The target is a YdhG-like domain-containing protein from Paracoccaceae: MRDAFMTFAHAEYPGGLTTRATSKGFIAHDLRIEKGDTWYFSAVLNQEWVLFYFRKPAFRDKLLDGKALRAAFPQARVTPKQELALRVTDGAMARAVIAQIRAPQDTAR

The starting binder is an antibody Fv, numbered sequentially along its heavy (H:) and light (L:) chains: VH: QVQLVQSGAEVKKPGASVKVSCKAFGYTENLLNAHWVRQAPGQGLEWVGWIHPNFGSTNYAQKFQGRVTMTRDTSISTAYMELSRLRSDDTAVYYCARAIEDQRSSAIWGQGTMVTVSS VL: DIQMTQSPSSVSASVGDRVTIACRASESIHDLLNWYQQRPGKAPQLLIYAADVLQSGVPSRFSGSGSGTDFTLTINSLQPEDFATYYCQQVDRSPLTFGGGTKLEIK

In silico complex, binder last:
Amino acid sequence: MRDAFMTFAHAEYPGGLTTRATSKGFIAHDLRIEKGDTWYFSAVLNQEWVLFYFRKPAFRDKLLDGKALRAAFPQARVTPKQELALRVTDGAMARAVIAQIRAPQDTAR
Amino acid sequence: QVQLVQSGAEVKKPGASVKVSCKAFGYTENLLNAHWVRQAPGQGLEWVGWIHPNFGSTNYAQKFQGRVTMTRDTSISTAYMELSRLRSDDTAVYYCARAIEDQRSSAIWGQGTMVTVSS
Amino acid sequence: DIQMTQSPSSVSASVGDRVTIACRASESIHDLLNWYQQRPGKAPQLLIYAADVLQSGVPSRFSGSGSGTDFTLTINSLQPEDFATYYCQQVDRSPLTFGGGTKLEIK
């Protein structure tokens, strides 16, 4: 799982997305993937996996194809906030997740 | 089904230290940070800090930096908070609460530990 | 530090009333706001997380709304067990500050 977390942390994301590692939020070891004030994804380090969140803005701004994402990761879980969460266990899986991410399209909010 | 059980009430003199424990029972694999929150008599809630029970990383509110130490023992699923150089205004109920994996919330609370600091 | 301003500090209401409680953050916290209920002598209990998600087991008469800086908790058709103190908490960044509380009292 540390290999997966470092993969998310060191990746180059398209479209001006940047990563911000934070240990000052509610959860320790949270990597937020964002552009400006828009928070698109999180990678949260756990002992046995990285929990990767696909937040609603990522679908709204077309950073993801939801159909392709669900086909690639059928084990992804819908959270109570109606977002997607995926337990990522290794670097190869992290790279597969990153490959799904597209540059944001600036659509109406 | 998860339950947090805290250690019993403590009476301390000014200048002493207190160490409060918080043991988790039940299914604990999706629990994340242990948060500590205190409440002085008749007052509101005040966040003290958190510890990650597996990795041991900590984050303390600035007000407590230098006086609080949070630790854990993973073998018994227990988090600890130690507060040193106690003052009368540290008299409060100290709660532990646990984050759950995808909620970013204190969904599970311990029963509280009354710490009384008096001369 | 993010200041959390909660209003009103107290409210008197009758069983069956509708009550709203406001919470304002000094900076945007996205949707990272939780609501807790605390009955006298008891630990706080989570009501709502992520601004508007009802915690499991919480009655549907409770609802939350807001994002950014302005948030509300609404209680429809108050019940006797709802007379308690309510706290908001921002959980975006440390220190994870609570609002000052709103004491809901029977009229």

Every structure and binding outcome here is a computer prediction, not a measurement.

Problem: Say we engineer H:N59M into the binder, where H:Asn59 only grazes the target's Ser23, Lys24 and Gly25. Gain, loss, or no real change in predicted binding?

Solution: No real change, so the starting design remains the reference, our running best. The methionine rests against Lys24 (target residues carry no prefix), but H:Asn33 loses a hydrogen bond to the Phe26 backbone, perhaps cancelling the benefit.

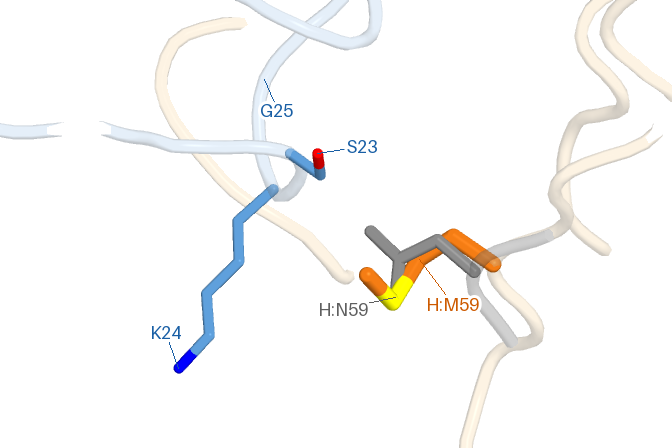
H:N59M, old side chain in gray and new in orange, with target Ser23, Lys24 and Gly25 in blue. Each close-up shows one of several predicted models, with close polar atoms joined by dashes; the text follows the consensus of the predictions, so the two can differ.

Problem: H:Asn33 hydrogen-bonds to the backbone of Phe26 and Ala28 and leans on Ile27 and Ala28. Is H:N33S a predicted gain-of-affinity mutation?

Solution: No, modelled affinity is about unchanged, and the reference stands. Serine keeps both hydrogen bonds without the packing, which suggests that packing adds little.

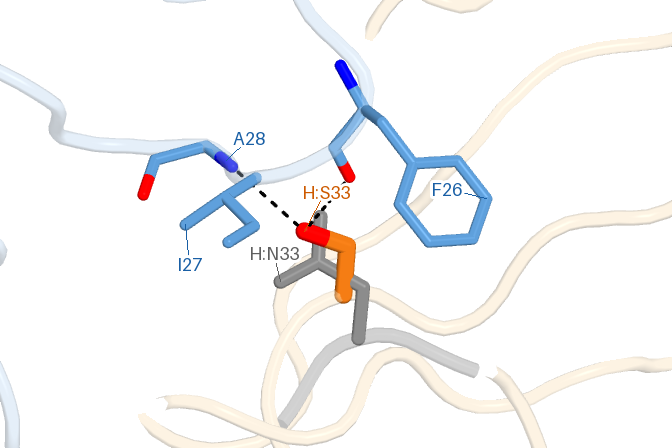
H:N33S beside target Phe26, Ile27 and Ala28.

Problem: H:Arg104 lies against Ile27 and Trp39 near Arg32, salt-bridging Asp30 and hydrogen-bonding to Ser42. L:Val53 touches Pro80 and Lys81. H:R104K + L:V53I: keep or toss?

Solution: Toss; predicted binding worsens. Isoleucine preserves the valine's contacts, while lysine leaves the arginine's partners to pair with Glu83, close to the positive Arg55 and Lys81. That makes lysine the likelier cause, though it isn't tested alone.

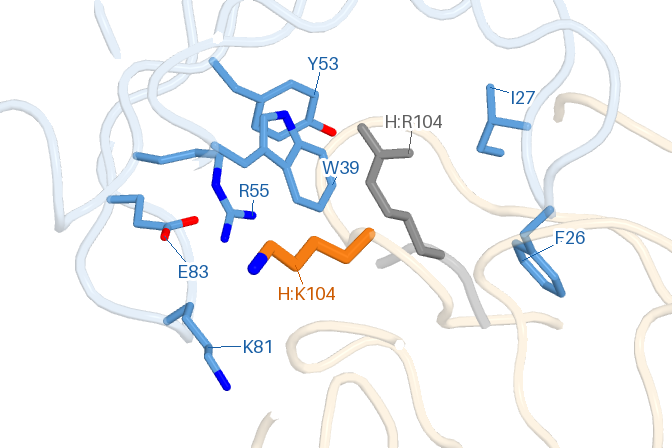
H:R104K among target Ile27, Trp39, Arg55, Lys81 and Glu83.

Problem: H:Asp102 touches Tyr53 and salt-bridges Arg77, while L:Ser94 sits against Lys24 and hydrogen-bonds twice to its backbone. What's the call on H:D102M + L:S94R: keep, cut, or indifferent?

Solution: Cut; computed binding weakens. Methionine reaches Leu51, Thr79 and Ala85 but gives up the salt bridge. Arginine drops one hydrogen bond and puts positive charge beside Lys24. Either change could outweigh the added packing.

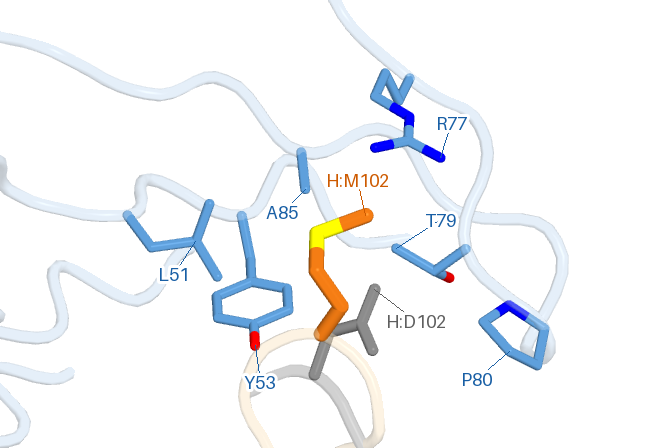
H:D102M with target Leu51, Tyr53, Arg77, Thr79 and Ala85.

Problem: H:Asp102 pairs with Arg77, and L:Asp31 with Lys81. Is H:D102G + L:D31P expected to increase affinity?

Solution: No; a large decrease is expected, and the binder can't be placed reliably on the target. Removing two salt bridges may be responsible, and glycine and proline could also reshape their loops.

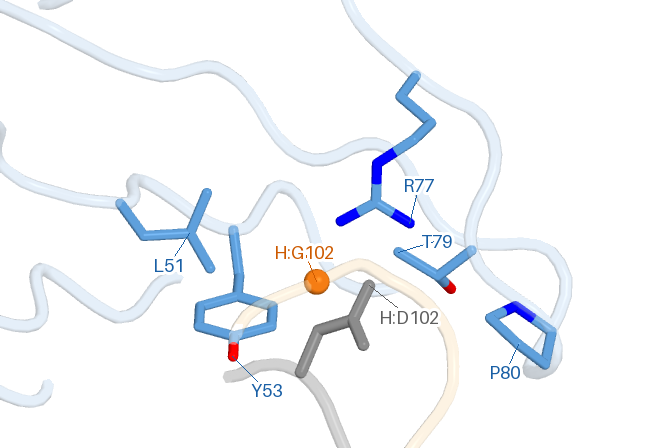
H:D102G laid onto the reference pose, near target Tyr53 and Arg77.

Problem: H:Trp50 touches Ser23 and Ala28 and hydrogen-bonds to the Gly25 backbone, while H:Ser105 just brushes Phe26. What would you expect H:W50Y + H:S105M to do to binding?

Solution: Probably nothing, by the prediction, so neither is kept. Tyrosine holds on to Ala28 and bonds to the Ser23 backbone, and methionine settles against Phe26. One aromatic ring seems able to stand in for another here.

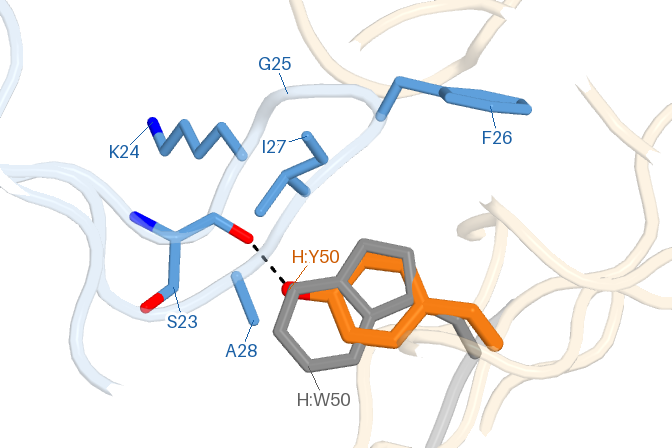
H:W50Y along the target stretch from Ser23 to Ala28.

Problem: Say we introduce only L:D31R, replacing the aspartate that pairs with Lys81. Gain, loss, or no real change?

Solution: A large predicted loss, with no trustworthy bound structure. The likely reason is that a bulky positive side chain now faces Lys81 and nearby Arg55, turning attraction into repulsion.

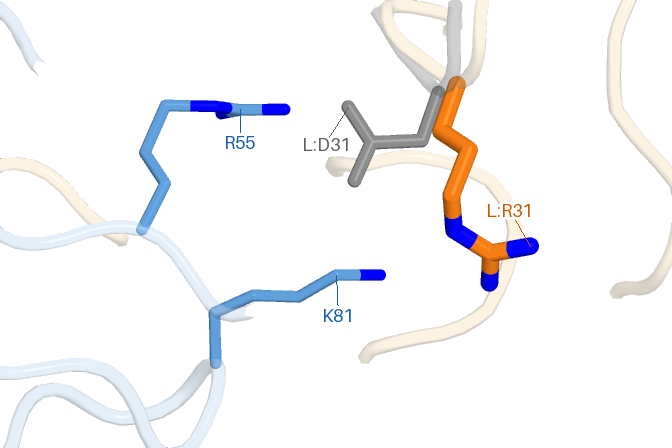
L:D31R laid onto the reference pose, near target Arg55 and Lys81.

Problem: H:Arg104 engages Ile27, Asp30, Trp39 and Ser42. Does H:R104N gain affinity?

Solution: No, it reduces predicted affinity. Asparagine scarcely reaches Ile27, Trp39 and Tyr53, and the salt bridge and hydrogen bond disappear. Together with the lysine round, this suggests that arginine's length and flat end group matter beyond its charge.

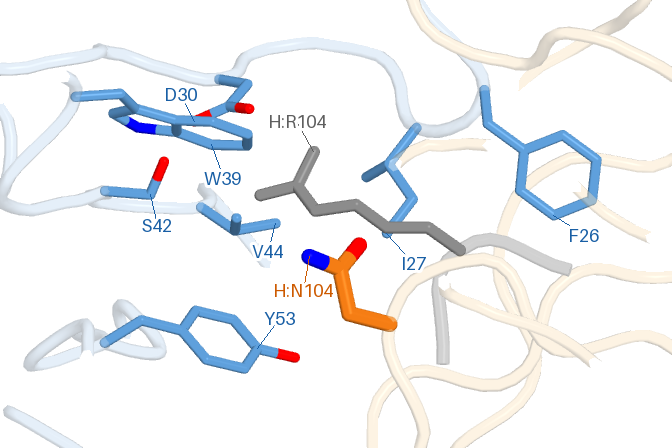
H:R104N with target Ile27, Asp30, Trp39, Ser42 and Tyr53.

Problem: H:His35 contacts Phe26 and hydrogen-bonds to its backbone, while H:Asn54 touches and hydrogen-bonds to Gln47. H:H35M + H:N54Y: keep or toss?

Solution: Keep; predicted binding improves, and this becomes the reference. Both hydrogen bonds go, but methionine still meets Phe26 and tyrosine lies against Gln47. H:Asn33 and H:Ala107 also close in on Phe26, while some contacts with Ile27 and Ala28 fade. Better burial of Phe26 may explain the gain, though neither mutation can claim it alone.

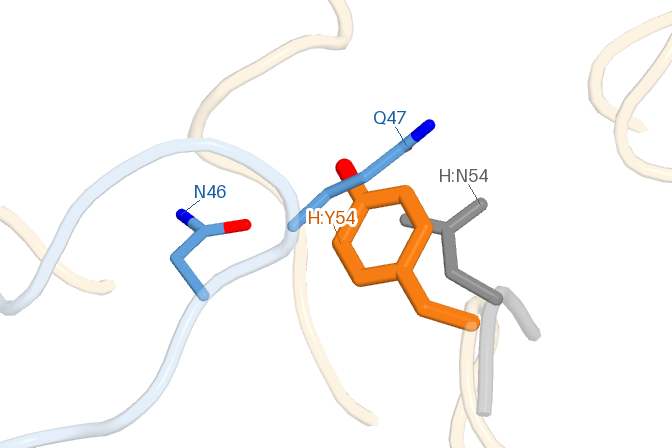
H:N54Y beside target Asn46 and Gln47.

Problem: L:His30 rests on Trp39, and L:Ser94 holds the Lys24 backbone with two hydrogen bonds. Your call on L:H30S + L:S94A: keep, cut, or indifferent?

Solution: Cut; modelled binding worsens. The new serine hardly reaches Trp39, alanine lacks the hydroxyl for one of the bonds, and L:Val53 slips off Pro80. Any of these losses could contribute.

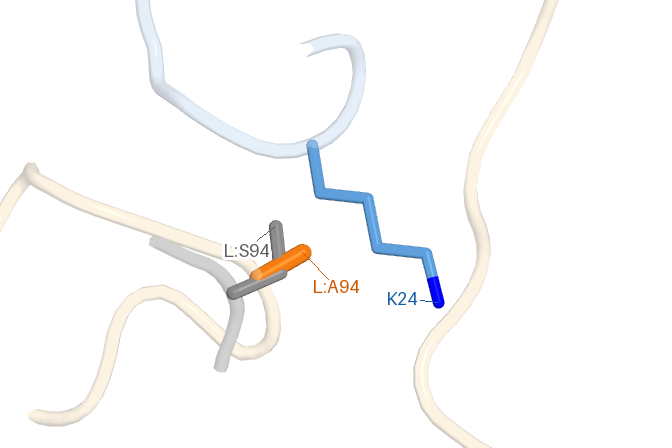
L:S94A beside target Lys24.

Problem: The framework residue L:Tyr49 makes only glancing contact with Pro80. Is L:Y49F expected to increase affinity?

Solution: Yes, an increase is expected, and the mutation joins the reference. Phenylalanine packs against Pro80, probably because dropping the hydroxyl lets the ring sit more snugly on the nonpolar proline.

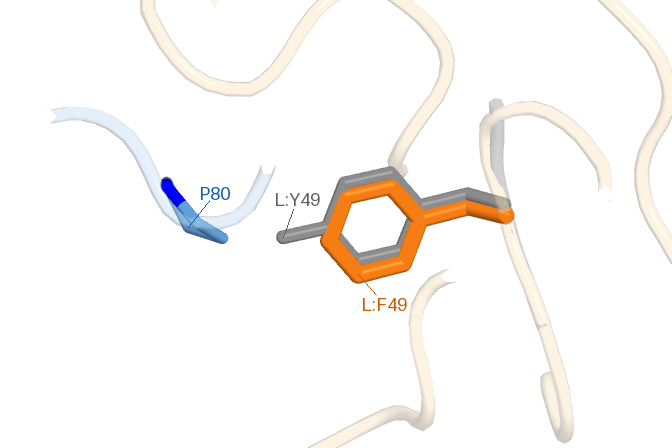
L:Y49F beside target Pro80.

Problem: H:Trp50 now covers Ser23, Lys24 and Ala28 and bonds to the Gly25 backbone, while H:Ser105 skims Phe26. What would you expect from H:W50A + H:S105V?

Solution: Much weaker predicted binding. Alanine touches only Phe26, valine finds no stable partner, and H:His52, H:Ala99 and H:Glu101 each lose a contact. Since tyrosine is tolerated at H:50 in an earlier pair, the missing ring is a plausible cause, though valine may share the blame.

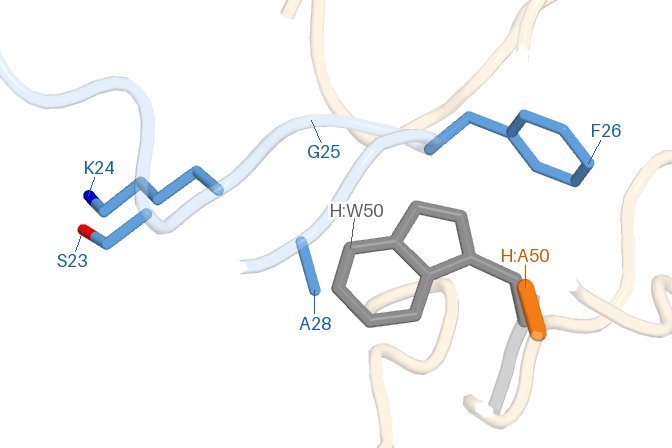
H:W50A with target Ser23, Lys24, Gly25, Phe26 and Ala28.

Problem: H:Glu101 salt-bridges Arg87, hydrogen-bonds to Asn46 and Trp49, and lies against Trp49 and Leu51. L:Asp92 pairs with Arg32. Say we build H:E101Y + L:D92I. Gain, loss, or no real change?

Solution: A large loss in computed binding, leaving no dependable pose to inspect. Two target arginines are deprived of their acidic partners, a likely cost that can't be split between the mutations.

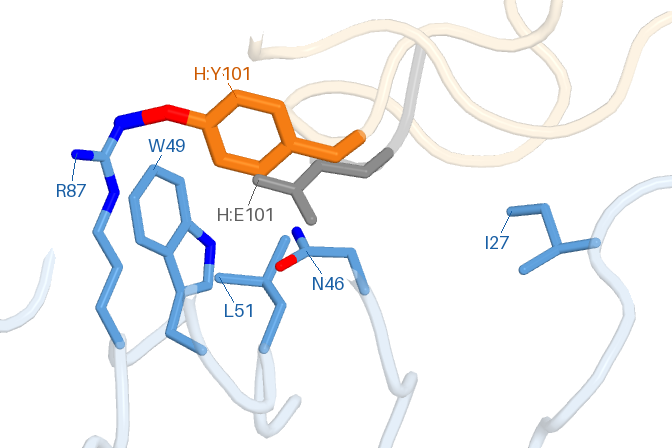
H:E101Y with target Asn46, Trp49, Leu51 and Arg87.

Problem: H:Ser106 grazes Phe26, while L:Val91 presses against it and shares a backbone hydrogen bond with it. Is H:S106M + L:V91H a gain-of-affinity pair?

Solution: No, predicted affinity falls. Both positions keep their contacts, and only the packing of L:Ser94 against Lys24 is lost, so the contacts don't readily explain the drop.

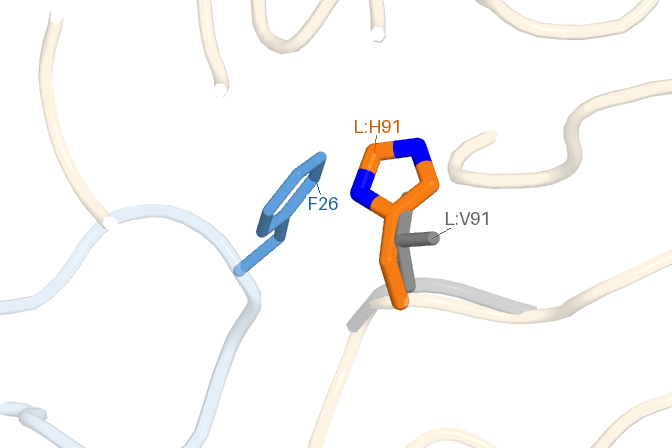
L:V91H beside target Phe26.

Problem: H:Ser57 hydrogen-bonds to His29, and L:Arg93 lightly brushes Lys24 and Gly25. H:S57D + L:R93S: keep or toss?

Solution: Keep; modelled binding improves, and both enter the reference. Aspartate retains the His29 bond, serine stays peripheral, L:Leu96 gains contact with Gly25, and H:Trp50 leaves Ser23. Both mutations make the binder more negative, which may suit a site rich in lysine and arginine.

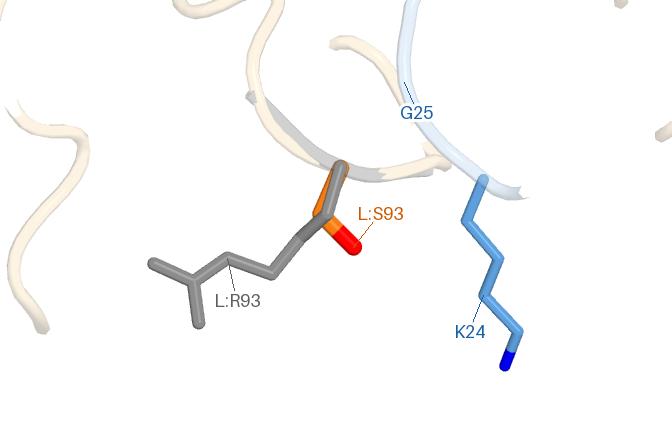
L:R93S beside target Lys24 and Gly25.

The best design carries H:H35M + H:N54Y + H:S57D + L:Y49F + L:R93S and is predicted to bind far better than the start: VH: QVQLVQSGAEVKKPGASVKVSCKAFGYTENLLNAMWVRQAPGQGLEWVGWIHPYFGDTNYAQKFQGRVTMTRDTSISTAYMELSRLRSDDTAVYYCARAIEDQRSSAIWGQGTMVTVSS VL: DIQMTQSPSSVSASVGDRVTIACRASESIHDLLNWYQQRPGKAPQLLIFAADVLQSGVPSRFSGSGSGTDFTLTINSLQPEDFATYYCQQVDSSPLTFGGGTKLEIK

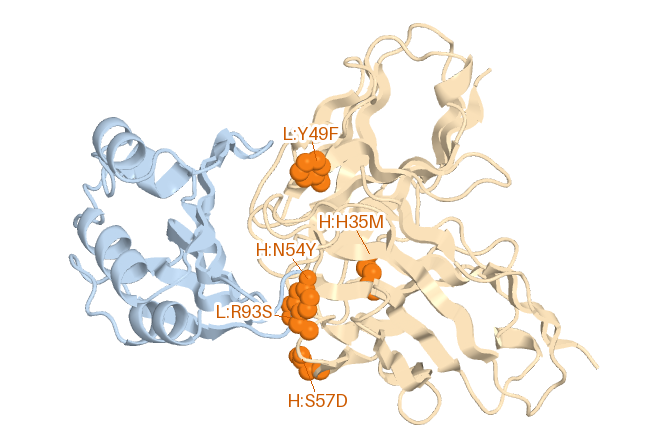
The final complex, with the target pale blue, the binder pale orange and the mutated side chains as orange spheres.

So what does this target want? The predictions favor acidic side chains facing its positive ones: H:Glu101 at Arg87, H:Asp102 at Arg77, L:Asp31 at Arg55 and Lys81, and L:Asp92 at Arg32. Only L:Asp31 is tested alone, but every round that removes one of these fares worse. H:Arg104 is a positive residue worth keeping, apparently for its reach to Trp39 and, in the final model, Tyr53.

They also favor nonpolar packing around Phe26, supplied by H:Met35, H:Ala99, H:Ala107, L:Val91 and L:Leu96, along with an aromatic ring at H:50 and phenylalanine at L:49 against Pro80. Tyrosine at H:54 and aspartate at H:57 look suitable, though each arrives in a pair, and serine at L:94 offers a hydroxyl to the Lys24 backbone. The changes to avoid are stripping the salt bridges, adding positive charge near Lys81 or Lys24, and putting small side chains at H:50 or H:104.